The starting design was a 120-residue nanobody modelled against the archaeal ribonuclease VapC, with all three CDRs resting on a surface of helices and adjoining loops.

Target sequence: MIIIDTDILIEIFDKKSEKGAEALKRVLESGEDISITAINLHEILYGLQKYAKPVMEVLRLPVLSYTKRDASLSAKIELEAESRGLPIRRTDAMIASIAINNGASLYTLDIKHFKPLEALGLKLFP

Starting nanobody: EVQLVESGGGLVQAGGSLRLSCAASGFTFIILKADWYRQAPGKQRVVVASILVEVGTTYSNSVKGRFTISRDNAKNTVYLQMNSLKPEDTAVYYCAALILLPGGSVTKYWGQGTQVTVSS

Backbone model:
Amino acid sequence: MIIIDTDILIEIFDKKSEKGAEALKRVLESGEDISITAINLHEILYGLQKYAKPVMEVLRLPVLSYTKRDASLSAKIELEAESRGLPIRRTDAMIASIAINNGASLYTLDIKHFKPLEALGLKLFP
Amino acid sequence: EVQLVESGGGLVQAGGSLRLSCAASGFTFIILKADWYRQAPGKQRVVVASILVEVGTTYSNSVKGRFTISRDNAKNTVYLQMNSLKPEDTAVYYCAALILLPGGSVTKYWGQGTQVTVSS
């Protein structure tokens, strides 16, 4: 399973860019299942609705919830990252916890913020 | 269950035009990629046009400049505009789509095909 992060969702469904098309091509070539997190859904819906853009297609995306188990792991990830001095946002920890608990790889353009979380069990889609 | 239904085939004179449609049933999924294939009598099925979401169009050399693939997201429909038709374009035309299902799986679906016959 591949979780597609918000920055890639923007390229595919908002900008409809060649960069987005190439990213989607790589995901399709993997043959893996596709999902997003509820955090990613919040972010892409906010951006689309802020500019009065259609939301129908993104509302059809498969979405993984942010559960109690995810919140428990997310808090541990955030604290551990802070203790190591890693530049992490709370939403990064939330997305990472969902990915880890679902055995998924995260596909993101934000390598700087997510790469360090591999030490905490996150898998990145190359 | 998802079904792809082609329409718009028929008999046309050389130099004419046809527009094929491929409608996907249901409303709870996303077409990530769509292809038009064709199969001439006694030949293998080959891809002639592809589209990734609404961008990333590609064409076989035999149809480039004459055929245009497009997608209408609101209608879950893929189109093939075929212009300057030649007798060599005579084939059964199939649509295929990679569809993202609600459970997150990506599955390939095929239409049943529509006959295009181009007379000299």

Residues are numbered sequentially along each chain, without an antibody numbering scheme. Nothing was measured in a laboratory: every structure and every effect described here was computed.

In CDR1, I30 lay against the target's E57, R60 and L61, and L32 met its helical residues L24 and L28. In CDR2, L52 covered target A21, L24 and K25, while E54 and V55 leaned on target K16, E54 through a salt bridge. Framework residue R71 formed a salt bridge with target E57. In CDR3, L100 touched target I34 and P62, V106 touched target L28 and I34, and G104 shared a backbone hydrogen bond with I34.

The first candidate combined four swaps: L to I at position 32, L to E at position 100, G to N at position 104 and S to D at position 105. The two leucines had made hydrophobic contacts, G104 had bonded to target I34, and S105 had grazed target D33. Under these swaps, predicted binding was far worse than for the starting design, which remained the reference, meaning the best design so far. No reliable pose emerged. Placing a carboxylate against target I34 and P62 may have been costly, but the four effects could not be separated.

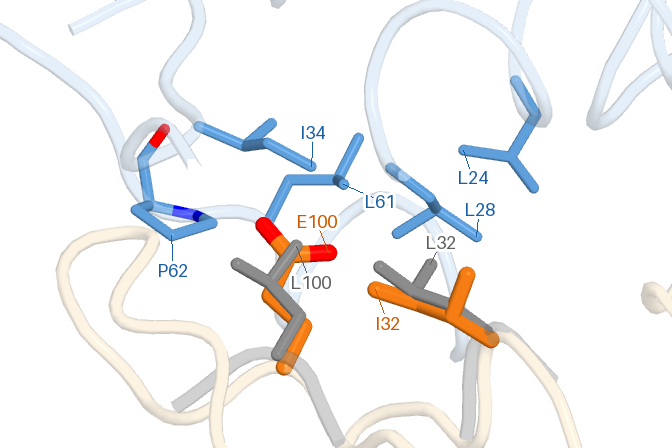
L to I at position 32 and L to E at position 100, laid onto the reference pose near target L24, L28, I34 and P62, with old side chains gray, new ones orange and target residues blue. Here and below, any dashes link polar atoms that lie close in one sampled model; the discussion ignores those that don't recur across predictions.

The next candidate carried F to Y at position 29, L to I at position 52, L to M at position 101 and G to F at position 104. F29 and L101 had only brushed target R60 and P62, respectively, whereas L52 sat on the helix and G104 paired with target I34. For this variant, the computed affinity declined steeply, and the nanobody could not be placed with confidence. Both candidates so far had replaced G104, which raised a suspicion about that position without isolating it.

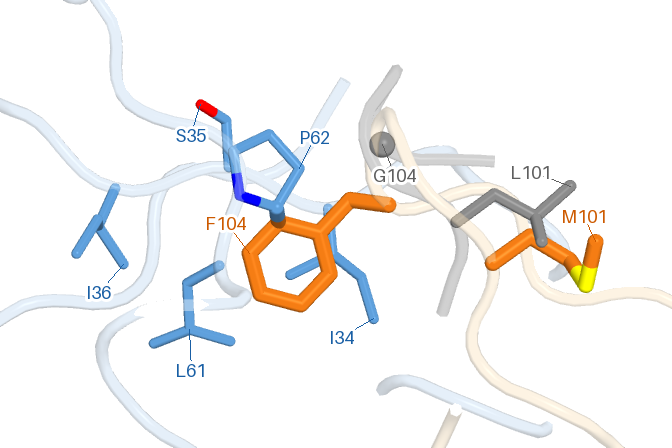
G to F at position 104 and L to M at position 101, with target I34, S35, I36, L61 and P62.

G to N at position 104 was then tried alone, adding a side chain where the CDR3 backbone met that of target I34. The swap was predicted to be highly unfavorable for binding, and it left no trustworthy pose. Glycine lets backbones approach closely and adopts angles that strain most residues, so asparagine probably crowded or distorted the pairing. This swap alone was enough for a loss like the first candidate's, though that did not clear its companions there.

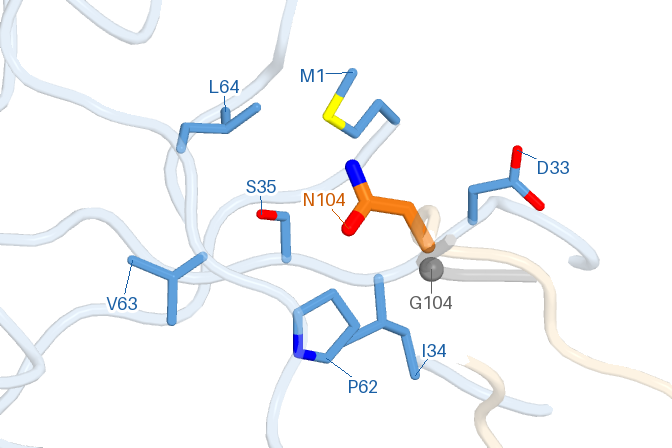
G to N at position 104, near target D33, I34, S35 and P62.

Another candidate changed I to R at position 30, in CDR1, where isoleucine had nestled against target E57, R60 and L61. Introducing arginine gave much looser modelled binding, with no dependable pose to inspect. Although target E57 offered an opposite charge, R60 offered a like one. The site seemed to suit a compact nonpolar group lying on L61 and the aliphatic stems of its charged neighbors.

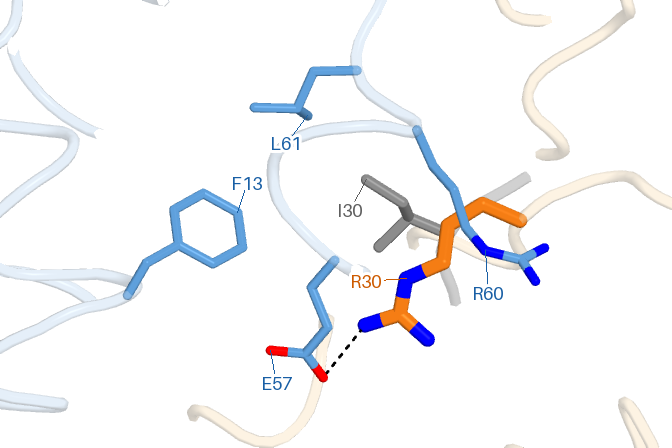
I to R at position 30, with target F13, E57, R60 and L61.

Also in CDR1, L to E at position 32 replaced the side chain that had rested on target L24 and L28. According to the prediction, it made the nanobody far worse at holding the target. The bound arrangement became uncertain. A likely reason was that glutamate would have to shed water against two leucines that could offer its charge no partner.

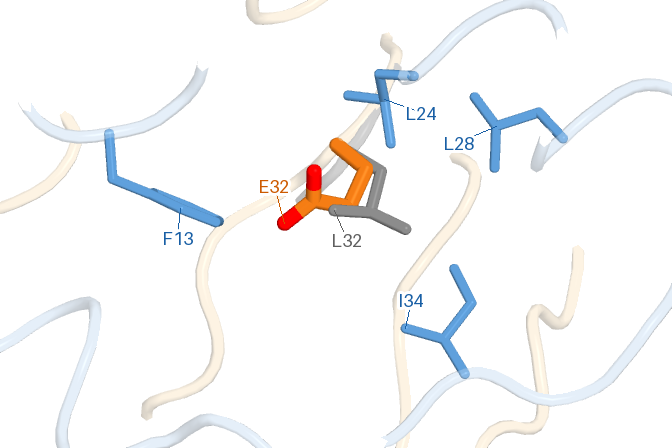
L to E at position 32, laid onto the reference pose beside target F13, L24, L28 and I34.

In CDR3, L to E at position 98 changed a residue that had made only glancing contact with target L28. The predicted interaction gained strength over the reference, so this candidate took its place and E98 was carried forward. E98 still only skimmed L28, but the nanobody's K33 now settled against that leucine. The glutamate may have helped position K33, although the contacts did not establish this. Unlike position 32, this position was peripheral enough that a charge could plausibly stay hydrated.

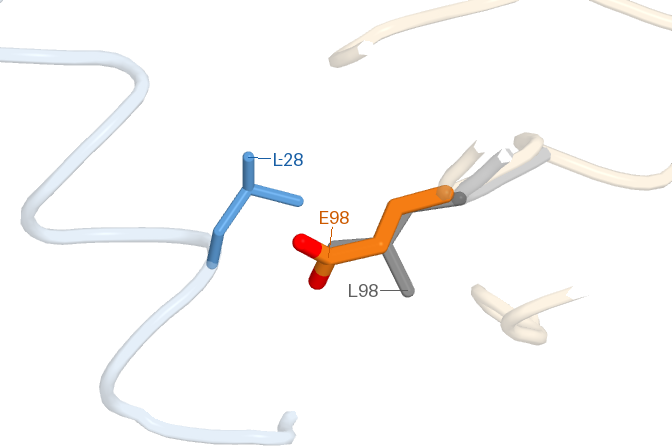
L to E at position 98, beside target L28.

On that background came T to N at position 28, a CDR1 threonine that lay against target R60. Under this swap, computed binding was essentially unaffected, and the reference was kept. Asparagine touched R60 more lightly, suggesting that either small polar residue could serve there.

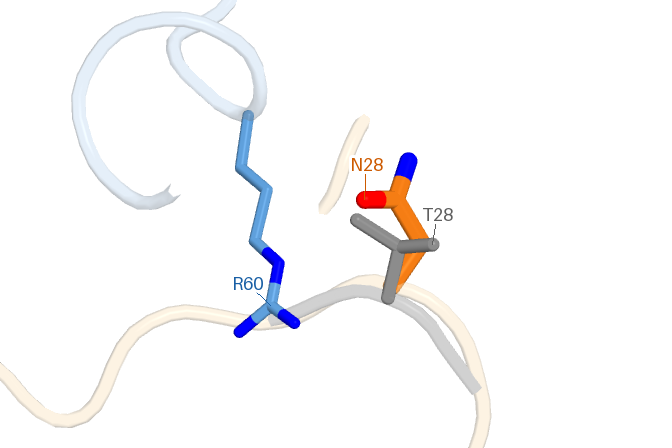
T to N at position 28, beside target R60.

L to V at position 52 shortened a CDR2 side chain that, in the current reference, contacted target L24 and K25. For this variant, the predicted affinity held about steady, and the reference again stayed. Valine met target A21 and L24, while the nanobody's V55 picked up target E18. The loop appeared to have traded one set of contacts for a comparable one.

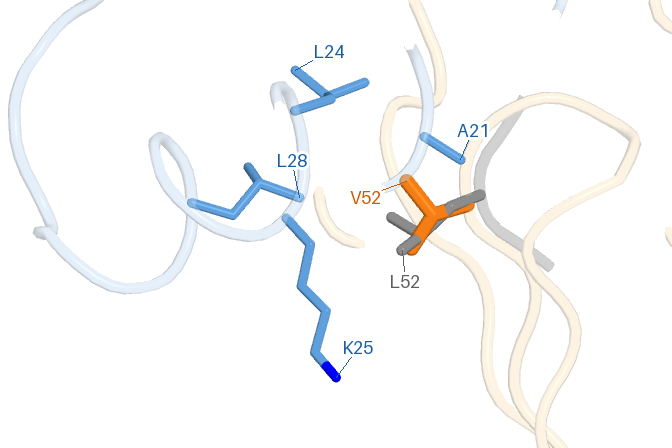
L to V at position 52, with target A21, L24, K25 and L28.

The following candidate joined T to N at position 28 and L to V at position 52 with G to T at position 103 and S to R at position 105. T28 had rested on target R60 and L52 on target L24 and K25, while G103 and S105 had just reached target P62 and D33, respectively. The combination was favorable for predicted binding, and all four swaps passed into the new reference.

N28 lay against target R60, V52 covered target A21, L24 and K25, and V55 again gained target E18. T103 had no consistent target contact, and R105 only grazed target D33, though a longer-range attraction to that acid was conceivable. Since the swaps at positions 28 and 52 had each been neutral alone, the gain presumably came from the CDR3 changes or from several swaps acting together.

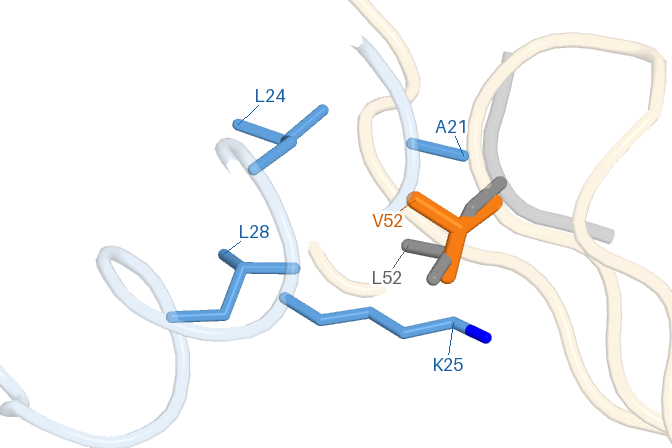
L to V at position 52 within the combined candidate, with target A21, L24, K25 and L28.

N to Y at position 28 then put an aromatic ring where asparagine had leaned on target R60. Introducing it led to looser binding in the prediction, so N28 was retained. Tyrosine made only slight contact with R60. Asparagine had once touched just as lightly without penalty, so the ring's bulk may have mattered more than the reduced contact.

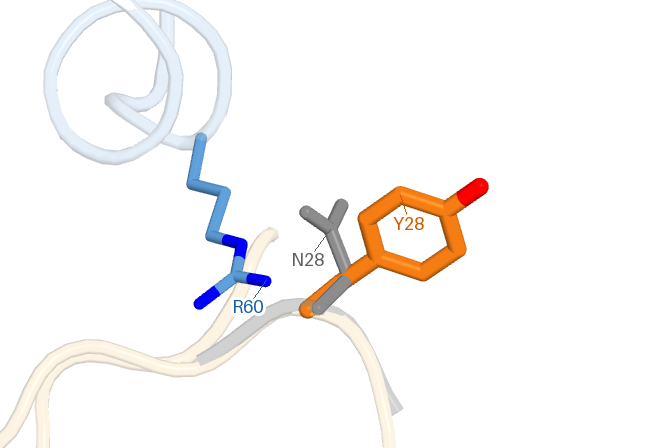
N to Y at position 28, beside target R60.

E to W at position 54 replaced the CDR2 glutamate that lay along target K16 and formed a salt bridge with it. By the prediction, this left the nanobody much worse at holding the target. Tryptophan touched target K16 and E57, but the salt bridge was gone, as was the contact between the nanobody's V53 and K16. The larger surface apparently could not make up for the lost charge pair and the disturbance next door.

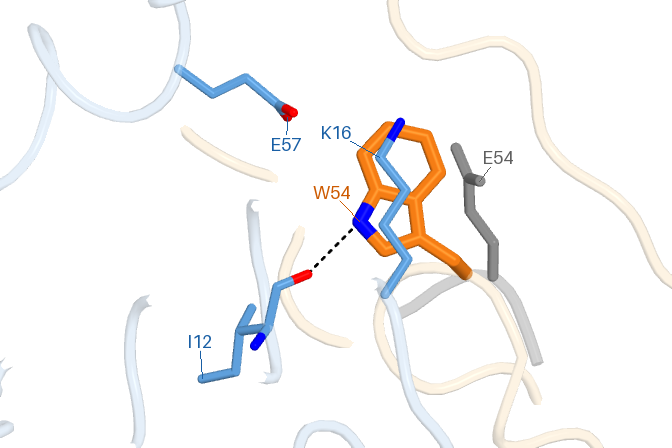
E to W at position 54, with target I12, K16 and E57.

L to F at position 100 altered the CDR3 residue seated on target I34 and P62. The modelled interaction lost a great deal of strength against the reference, and no credible pose remained. Because phenylalanine is also hydrophobic, the likely problem was shape: a broad, rigid ring may not have fitted where branched leucine did.

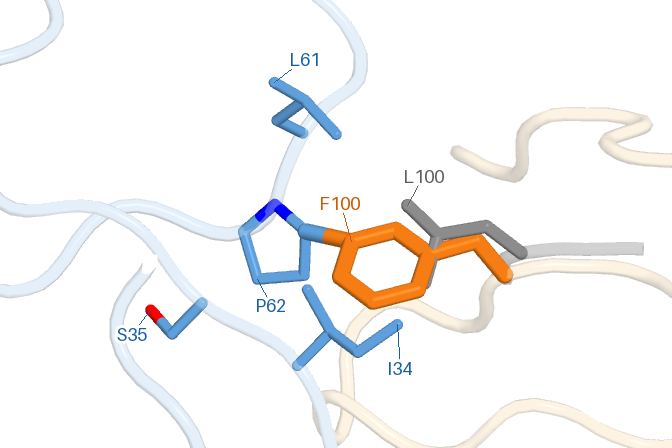
L to F at position 100, with target I34, S35, L61 and P62.

A further candidate combined I to W at position 30, E to T at position 54, L to K at position 100 and P to W at position 102. I30 had contacted target E57, R60 and L61, E54 had paired with target K16, and L100 had covered target I34 and P62, with P102 brushing that same proline. Under these swaps, binding was predicted to be far worse, and the pose was too uncertain to read. Three of the positions had already been sensitive to other single swaps, so several changes could have contributed.

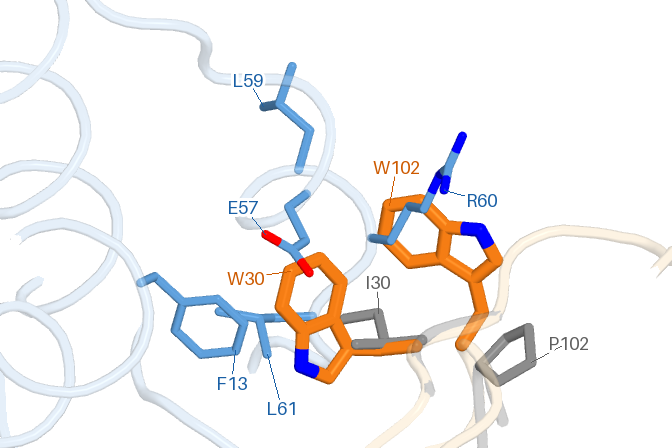
I to W at position 30 and P to W at position 102, laid onto the reference pose near target F13, E57, R60 and L61.

L to R at position 32 returned to the residue facing target L24 and L28. For this variant, the expected affinity fell sharply, and no well-defined complex was obtained. With both an acid and a base disfavored there, the simplest inference was that this patch needed a nonpolar partner.

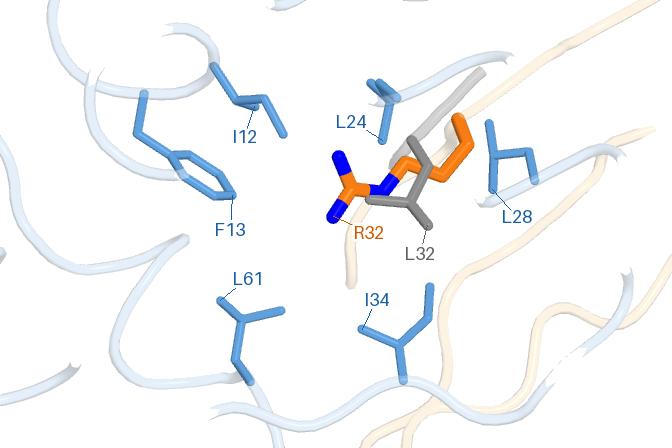
L to R at position 32, near target F13, L24, L28 and I34.

V to G at position 53 removed a CDR2 side chain that had touched target K16 and A21. The swap was computed to be favorable for binding, and the candidate became the reference. G53 made only faint contact with target L24, and the nanobody's E54 now sat near the like-charged target E57 while keeping its salt bridge to K16. These contacts did not explain the gain. Glycine may have let the loop adopt a less strained shape.

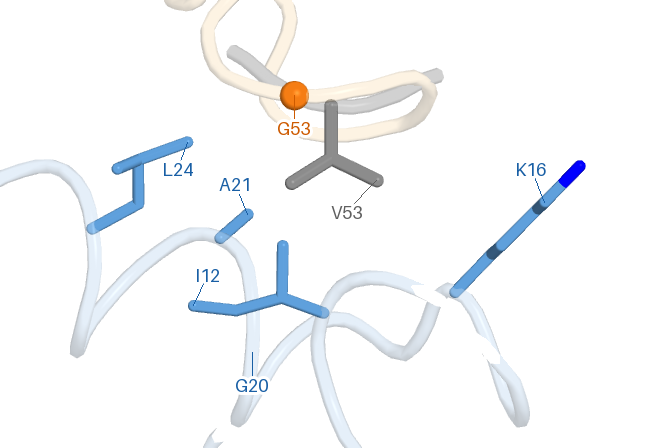
V to G at position 53, with target I12, K16, G20, A21 and L24.

That candidate was the best overall, with a confidently modelled interface and far better predicted binding than the start. It carried T to N at position 28, L to V at position 52, V to G at position 53, L to E at position 98, G to T at position 103 and S to R at position 105.

Final nanobody: EVQLVESGGGLVQAGGSLRLSCAASGFNFIILKADWYRQAPGKQRVVVASIVGEVGTTYSNSVKGRFTISRDNAKNTVYLQMNSLKPEDTAVYYCAAEILLPTGRVTKYWGQGTQVTVSS

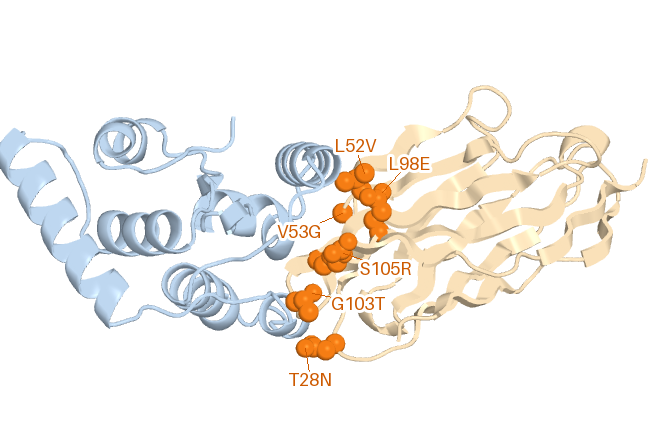
The whole final complex, with the target pale blue, the nanobody pale orange and the side chains that differ from the start as orange spheres.

Against this target, the predictions favored an aliphatic core on the nanobody: I30 against target E57, R60 and L61, L32 against target L24 and L28, and L100 against target I34 and P62, with either leucine or valine at position 52. They also favored glycine at position 104 for the backbone bond to target I34, and glutamate at position 54 opposite target K16. The nanobody's K33, V55, R71 and V106 made further contacts but were never varied. Around that core, the preferences were a small polar residue at position 28, glycine at 53 and glutamate at 98, with T103 and R105 supported only as part of a combination. The predictions argued against arginine at position 30, either charge at 32, a side chain at 104, and aromatic rings at 28, 54 and 100.